The target is the WH1 domain-containing initiator Rep protein from Hymenobacter, possibly just one domain of it. Its site spans strand residues, an adjoining helical stretch and nearby loops.

Target sequence: MLTKKNTTLNAEHPVLPNDLFVSCPLALEEVEAHLFVMALGCLTNYSQRLTFQLTFGDVLPDMNADDQLVRLDKAQKRLVQPLKYEGLRLGKRFSHRIPLFTEMSIDQDTGLVTGVFNDYLRQFLSDLAAGYAPTQLESLLMRR

The binder is a nanobody, whose three variable loops are called CDR1, CDR2 and CDR3.

Starting sequence: EVQLVESGGGLVQAGGSLRLSCVASGITVSRNSFAWYRQPPGNERDWVATIDSGSTRYADSVKGRFTVSRDNAKNTLYLQMNSLEPEDTATYYCWDILRQIWGQGTLVTVSS

Here is the predicted structure of the unmutated complex.
Amino acid sequence: MLTKKNTTLNAEHPVLPNDLFVSCPLALEEVEAHLFVMALGCLTNYSQRLTFQLTFGDVLPDMNADDQLVRLDKAQKRLVQPLKYEGLRLGKRFSHRIPLFTEMSIDQDTGLVTGVFNDYLRQFLSDLAAGYAPTQLESLLMRR
Amino acid sequence: EVQLVESGGGLVQAGGSLRLSCVASGITVSRNSFAWYRQPPGNERDWVATIDSGSTRYADSVKGRFTVSRDNAKNTLYLQMNSLEPEDTATYYCWDILRQIWGQGTLVTVSS
Repeated sequence: MLTKKNTTLNAEHPVLPNDLFVSCPLALEEVEAHLFVMALGCLTNYSQRLTFQLTFGDVLPDMNADDQLVRLDKAQKRLVQPLKYEGLRLGKRFSHRIPLFTEMSIDQDTGLVTGVFNDYLRQFLSDLAAGYAPTQLESLLMRR
Repeated sequence: EVQLVESGGGLVQAGGSLRLSCVASGITVSRNSFAWYRQPPGNERDWVATIDSGSTRYADSVKGRFTVSRDNAKNTLYLQMNSLEPEDTATYYCWDILRQIWGQGTLVTVSS
């Protein structure tokens, strides 16, 4: 369902630049970057709620469940930290902390990692997914 | 276009067995992860089983009685249900986890 809501400029929520991760490296570890990119790959319809669902094996093949859980827990803890974006706008310094996800859960009974991306990032995430091949994005996210 | 079609449901007596099928098109069963869910009459969908590249997982209520398997030649996912109980009465769905696509479901009724 389309709404009148514009995902570009919002006075309360500054737009993140499309080249954010080029200019502000996140330095994610391999599993963290892989989880993010796979979760992003679940988004096929950006007019809907930005949900993702993955199995432990989708993210970490060839690994037992206990080792998967340890690594996924660590990746989750890192990924739920807000993005920090600093810069200049009209000559004034600014600092923003914007969460990537409104929800992320790991369920060891079902073997699923599920979550919801932050709706305010809809346009940014759409541009990111369109602008990079998955392996390129993983490498970008791991840059120091 | 991805589609999942369940079949094999029906009426069975308690203690009996039934094998459900989920035929996939637009994707390969061998390279993707799936789940089985069930919806008892008047209730929410409950998780039954997950199959991914390295493992299968089962809800406690079905462990030891239900088995998920793949038939890659027929591009089909199976749910073998043994020692059926009246509580297993539900519409059973297969679910493409990554793409978040449901099948249309197949009804299983277990009578006393």

Residues are numbered sequentially along each chain, not by an antibody scheme. All structures and binding effects here are predicted by computer, and none is measured in a laboratory.

At the start, the binder's CDR1 and CDR2 sit against the target around Thr55 to Asp58 and Gln108 to Gly111, while CDR3 lies along target Thr51 to Thr55. The binder's framework Trp47 rests on target Asp109 and Thr110. Each step mutates the incumbent, the best design so far, and is compared with it.

Step 1. What happens on mutating serine 33 to aspartate in CDR1, with threonine 50 to isoleucine and arginine 57 to tryptophan in CDR2?

Result: This is expected to hurt binding greatly, and the starting design remains the incumbent. Binder Ser33 normally hydrogen-bonds to target Thr55 and Asp58, while binder Thr50 and Arg57 bond to the backbone of target Thr110 and Gln108, respectively. The variant has no reliable pose. Aspartate may repel Asp58, and isoleucine lacks threonine's hydroxyl.

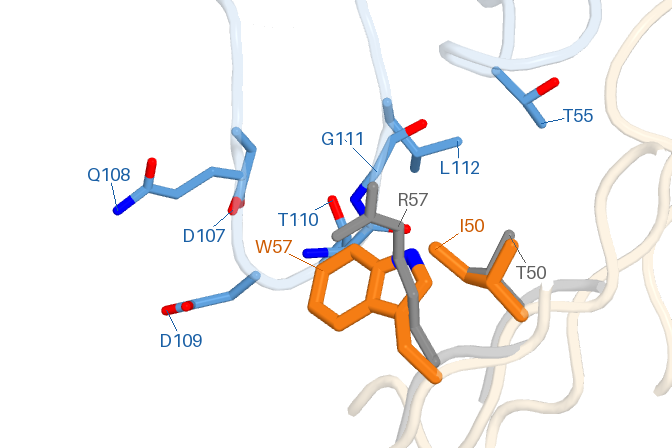
Arginine 57 to tryptophan and threonine 50 to isoleucine are overlaid on the earlier pose near target Gln108 to Gly111, with old side chains gray, new ones orange and target residues blue. Here and below, any dashes link polar atoms that lie close in one sampled model; the text goes by what most predictions agree on, which may be fewer bonds.

Step 2. How does the binder fare with threonine 50 to tyrosine and arginine 57 to isoleucine?

Result: The pair is expected to hurt badly and is dropped. No convincing complex emerges. Tyrosine may be too large for Thr50's place, and isoleucine cannot reproduce Arg57's side-chain hydrogen bond to the target loop.

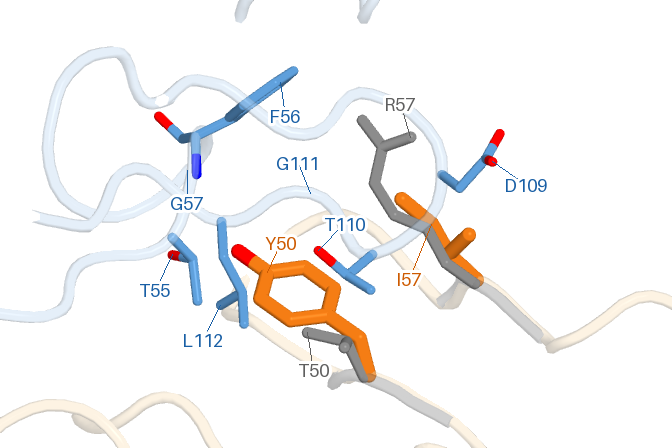
Threonine 50 to tyrosine and arginine 57 to isoleucine are overlaid on the earlier pose near target Asp109 to Leu112.

Step 3. What about serine 33 to alanine, plus aspartate 52 to leucine and serine 53 to isoleucine in CDR2?

Result: These too are expected to hurt severely, so the incumbent stays. Binder Asp52 lies against target Thr55 and Gly57 and hydrogen-bonds to the Gly57 backbone, while binder Ser53 only grazes Gly57 and Pro61. The variant's placement is uncertain, plausibly because nonpolar side chains cannot supply the bonds from positions 33 and 52.

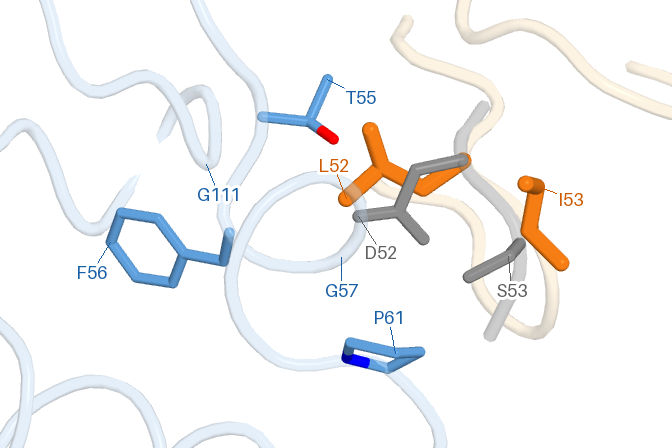
Serine 53 to isoleucine and aspartate 52 to leucine are overlaid on the earlier pose near target Thr55, Gly57 and Pro61.

Step 4. What follows from serine 33 to tyrosine, aspartate 52 to threonine and, in CDR3, tryptophan 95 to leucine?

Result: The set is expected to hurt a great deal and is discarded. Without a dependable pose, the reasons are guesses: leucine cannot make binder Trp95's hydrogen bond to target Gln53, and tyrosine may crowd the space beside target Thr55.

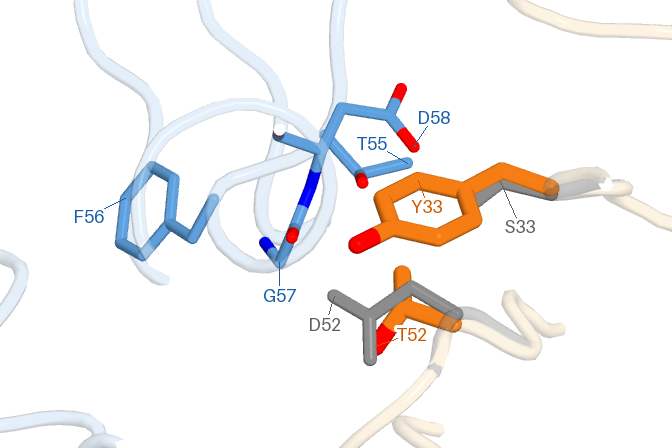
Serine 33 to tyrosine and aspartate 52 to threonine are overlaid on the earlier pose near target Thr55 to Asp58.

Step 5. What is the effect of serine 33 to threonine with isoleucine 97 to proline in CDR3?

Result: Both are left behind, as together they are expected to hurt sharply. Binder Ile97 nestles against target Gln53, Leu54, Thr55 and Leu112, whereas the variant cannot be placed with confidence. Threonine keeps a hydroxyl but adds bulk, and proline may distort CDR3.

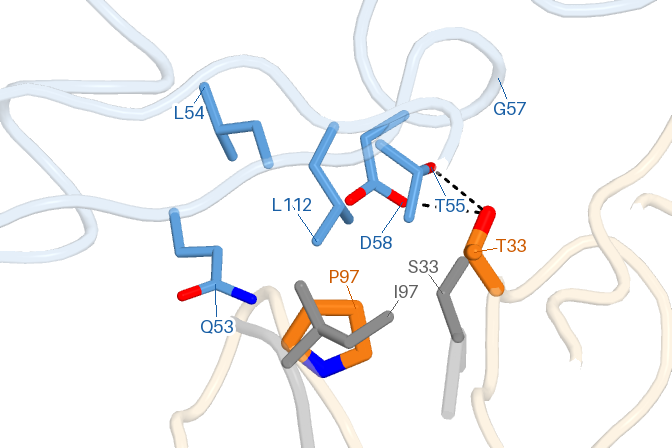
Isoleucine 97 to proline and serine 33 to threonine appear with target Gln53 to Thr55, Asp58 and Leu112.

Step 6. What comes of serine 53 to lysine and serine 55 to glycine in CDR2, with leucine 98 to arginine in CDR3?

Result: The combination is expected to help, and it becomes the incumbent. Binder Lys53 packs against target Pro61, which serine only brushed. Binder Leu98 touched target Cys42, and Arg98 reaches Leu54 and Asp58 as well. Binder position 55 has no lasting contact before or after. The longer side chains may help by covering more surface, but no mutation can be credited alone.

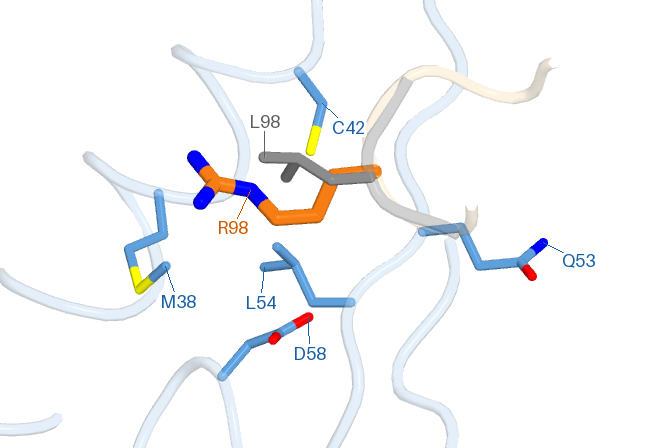
Leucine 98 to arginine is shown among target Met38, Cys42, Leu54 and Asp58.

Step 7. What do lysine 53 to threonine and glycine 54 to valine do in CDR2?

Result: They are expected to help, and both pass into the new incumbent. Binder Thr53 gives up the contact with target Pro61 and only skims Gly57. Binder Val54 now packs on both, where glycine made no steady contact. A compact nonpolar side chain plausibly suits the proline ring. The gain comes although binder Ser33 loses its contacts with target Thr55.

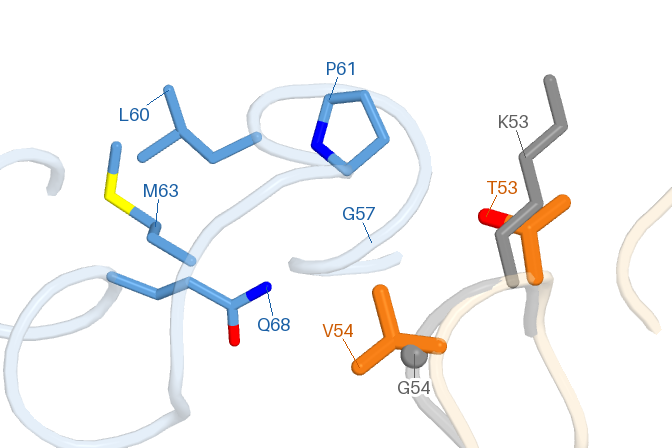
Lysine 53 to threonine and glycine 54 to valine are shown near target Gly57 and Pro61.

Step 8. How does the incumbent respond to aspartate 52 to asparagine and arginine 57 to glycine?

Result: The change is expected to hurt heavily and is not kept. In the incumbent, binder Asp52 hydrogen-bonds to target Thr55 as well as the Gly57 backbone, and binder Arg57 packs on target Thr110 and Gly111. The variant finds no trustworthy pose, perhaps through losing aspartate's charge, arginine's reach, or both.

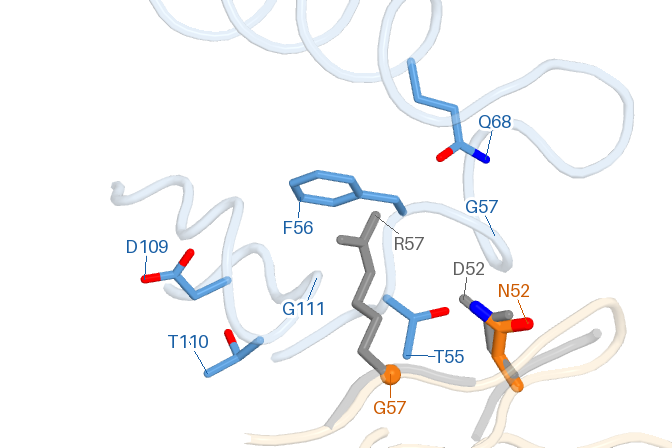
Aspartate 52 to asparagine and arginine 57 to glycine are overlaid on the earlier pose near target Thr55, Gly57 and Thr110.

Step 9. What happens with serine 33 to arginine and threonine 50 to serine?

Result: The incumbent holds, since these are expected to hurt considerably. The binding mode becomes unclear. Arginine could in principle pair with target Asp58, but may not fit where serine does. Serine at binder position 50 keeps the hydroxyl that could bond to target Thr110, though it loses a methyl group.

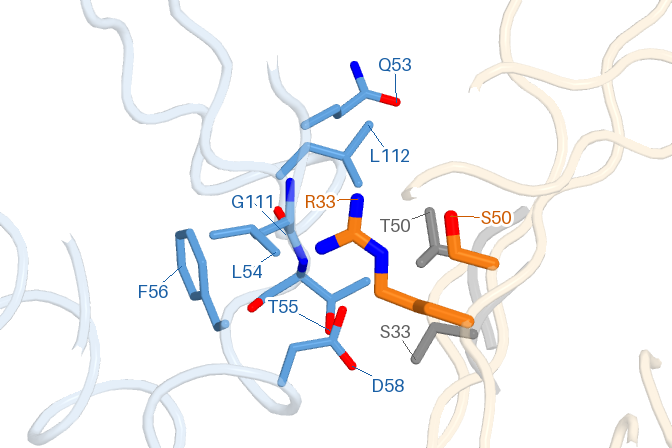
Serine 33 to arginine and threonine 50 to serine are overlaid on the earlier pose near target Thr55, Asp58 and Gly111.

Step 10. What about arginine 98 to valine and glutamine 100 to arginine, both in CDR3?

Result: Binding is expected to stay about the same, and the incumbent is retained. Binder Arg98, by now packing only on target Leu54, gives way to a valine touching Cys42. Binder Arg100 packs on target Thr51 and Gln53 but lacks glutamine's hydrogen bonds to Thr51. Binder Arg57 also loses its packing on target Thr110. Gains and losses may cancel.

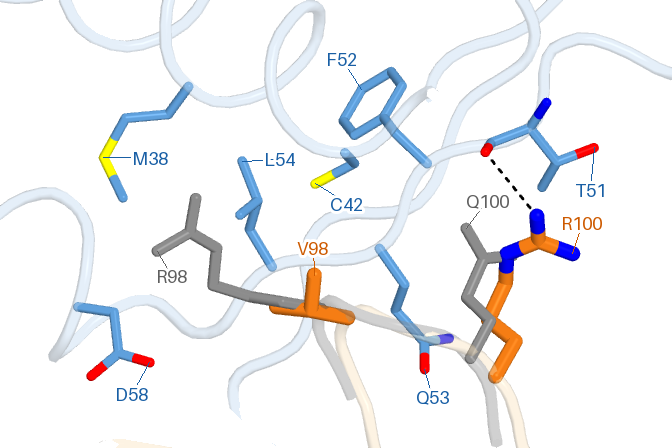
Glutamine 100 to arginine and arginine 98 to valine appear with target Cys42 and Thr51 to Leu54.

Step 11. How do aspartate 52 to histidine and isoleucine 97 to tyrosine fare?

Result: They are expected to hurt greatly, and neither is carried forward. No credible pose is found. Rings may be too bulky for Asp52's spot beside target Gly57 or Ile97's place against target Leu54 and Leu112.

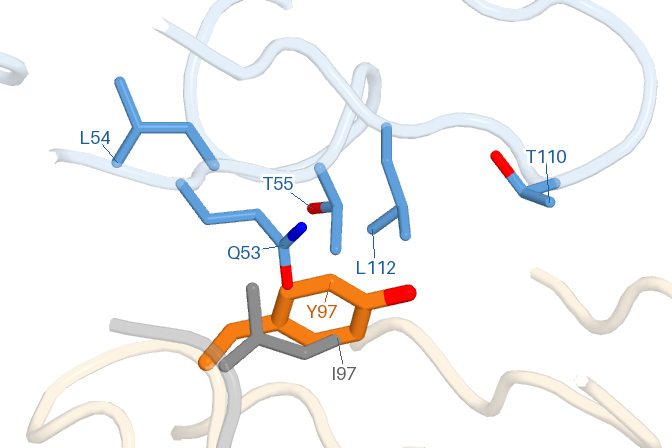
Isoleucine 97 to tyrosine is overlaid on the earlier pose near target Gln53 to Thr55 and Leu112.

Step 12. What is the effect of serine 33 to asparagine with aspartate 52 to glutamate?

Result: This pair is expected to hurt badly and is set aside. Yet binder Asn33 keeps the hydrogen bond to target Asp58 and regains Thr55, while binder Glu52 repeats aspartate's contacts. Binder Trp95 gains packing on target Gln53, and binder Val54 slips off target Pro61. These contacts do not readily explain so large a drop.

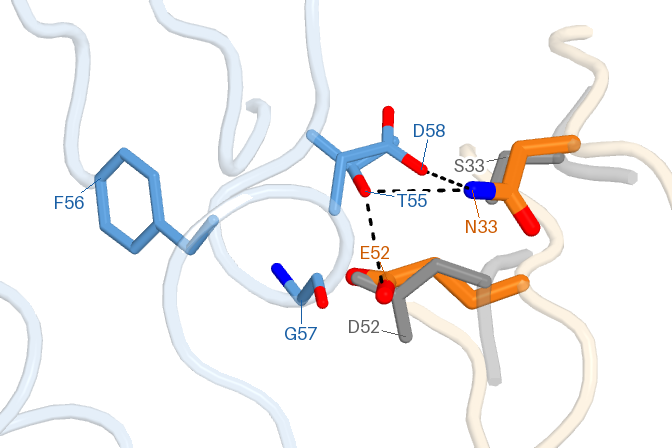
Aspartate 52 to glutamate and serine 33 to asparagine are shown against target Thr55 to Asp58.

Step 13. What comes of serine 33 to isoleucine, threonine 50 to valine and threonine 53 to valine?

Result: Together they are expected to hurt severely and are rejected. The variant has no well-defined pose. Each mutation removes a hydroxyl, which probably matters most at binder positions 33 and 50, the partners of target Asp58 and Thr110.

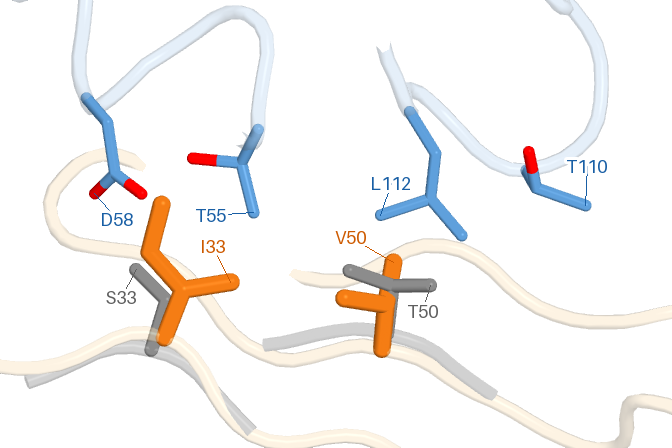
Serine 33 to isoleucine and threonine 50 to valine are overlaid on the earlier pose near target Asp58 and Thr110.

Step 14. What follows from serine 33 to aspartate, threonine 50 to arginine and threonine 53 to lysine?

Result: These are expected to hurt a great deal, leaving the incumbent in place. The pose is again unresolved. Lys53 belonged to an earlier incumbent, so likelier causes are a negative charge facing target Asp58 or a long arginine squeezed beside target Thr110.

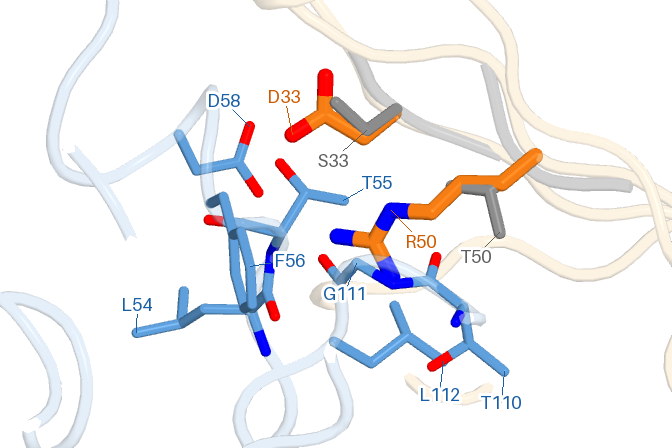
Threonine 50 to arginine and serine 33 to aspartate are overlaid on the earlier pose near target Asp58 and Thr110.

Step 15. What happens with aspartate 52 to tyrosine and tryptophan 95 to leucine?

Result: The mutations are expected to hurt sharply and are not adopted. The variant cannot be reliably positioned. Tyrosine is probably a poor fit for Asp52's bonds to target Thr55 and Gly57, and leucine offers no hydrogen bond to target Gln53.

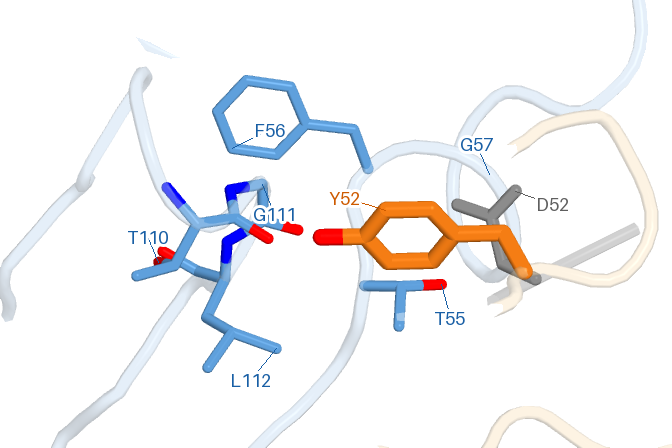
Aspartate 52 to tyrosine is overlaid on the earlier pose near target Thr55 to Gly57.

The best design overall is the incumbent from step 7. It carries serine 53 to threonine, glycine 54 to valine, serine 55 to glycine and leucine 98 to arginine. Its interface is modelled with confidence, and it is predicted to bind far better than the start.

Final sequence: EVQLVESGGGLVQAGGSLRLSCVASGITVSRNSFAWYRQPPGNERDWVATIDTVGTRYADSVKGRFTVSRDNAKNTLYLQMNSLEPEDTATYYCWDIRRQIWGQGTLVTVSS

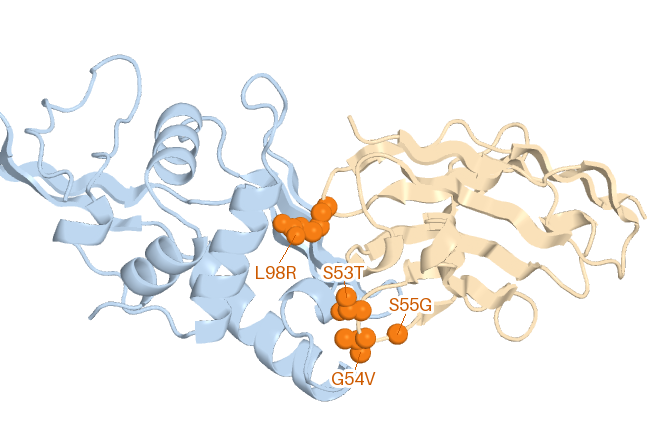
The final complex shows the target in pale blue, the binder in pale orange and side chains that differ from the start as orange spheres.

For this target, the predictions favor small polar side chains at the center: binder Ser33 for target Asp58, Thr50 for the Thr110 backbone, and Asp52 for Thr55 and Gly57. Around them, they favor keeping binder Arg57 along target Gln108 to Gly111, Trp95 bonded to Gln53, and nonpolar Ile97 against Leu54 and Leu112. Every variant altering any of these positions fares far worse, even with similar replacements, although none is mutated alone. Binder Trp47 also supports the interface but is untested.

The room for change lies at the edges. The predictions favor packing on target Pro61, as binder Val54 provides, and tolerate some variation at binder positions 98 and 100. They argue against adding bulk at the center, stripping its hydrogen-bonding groups, or facing target Asp58 with another acid.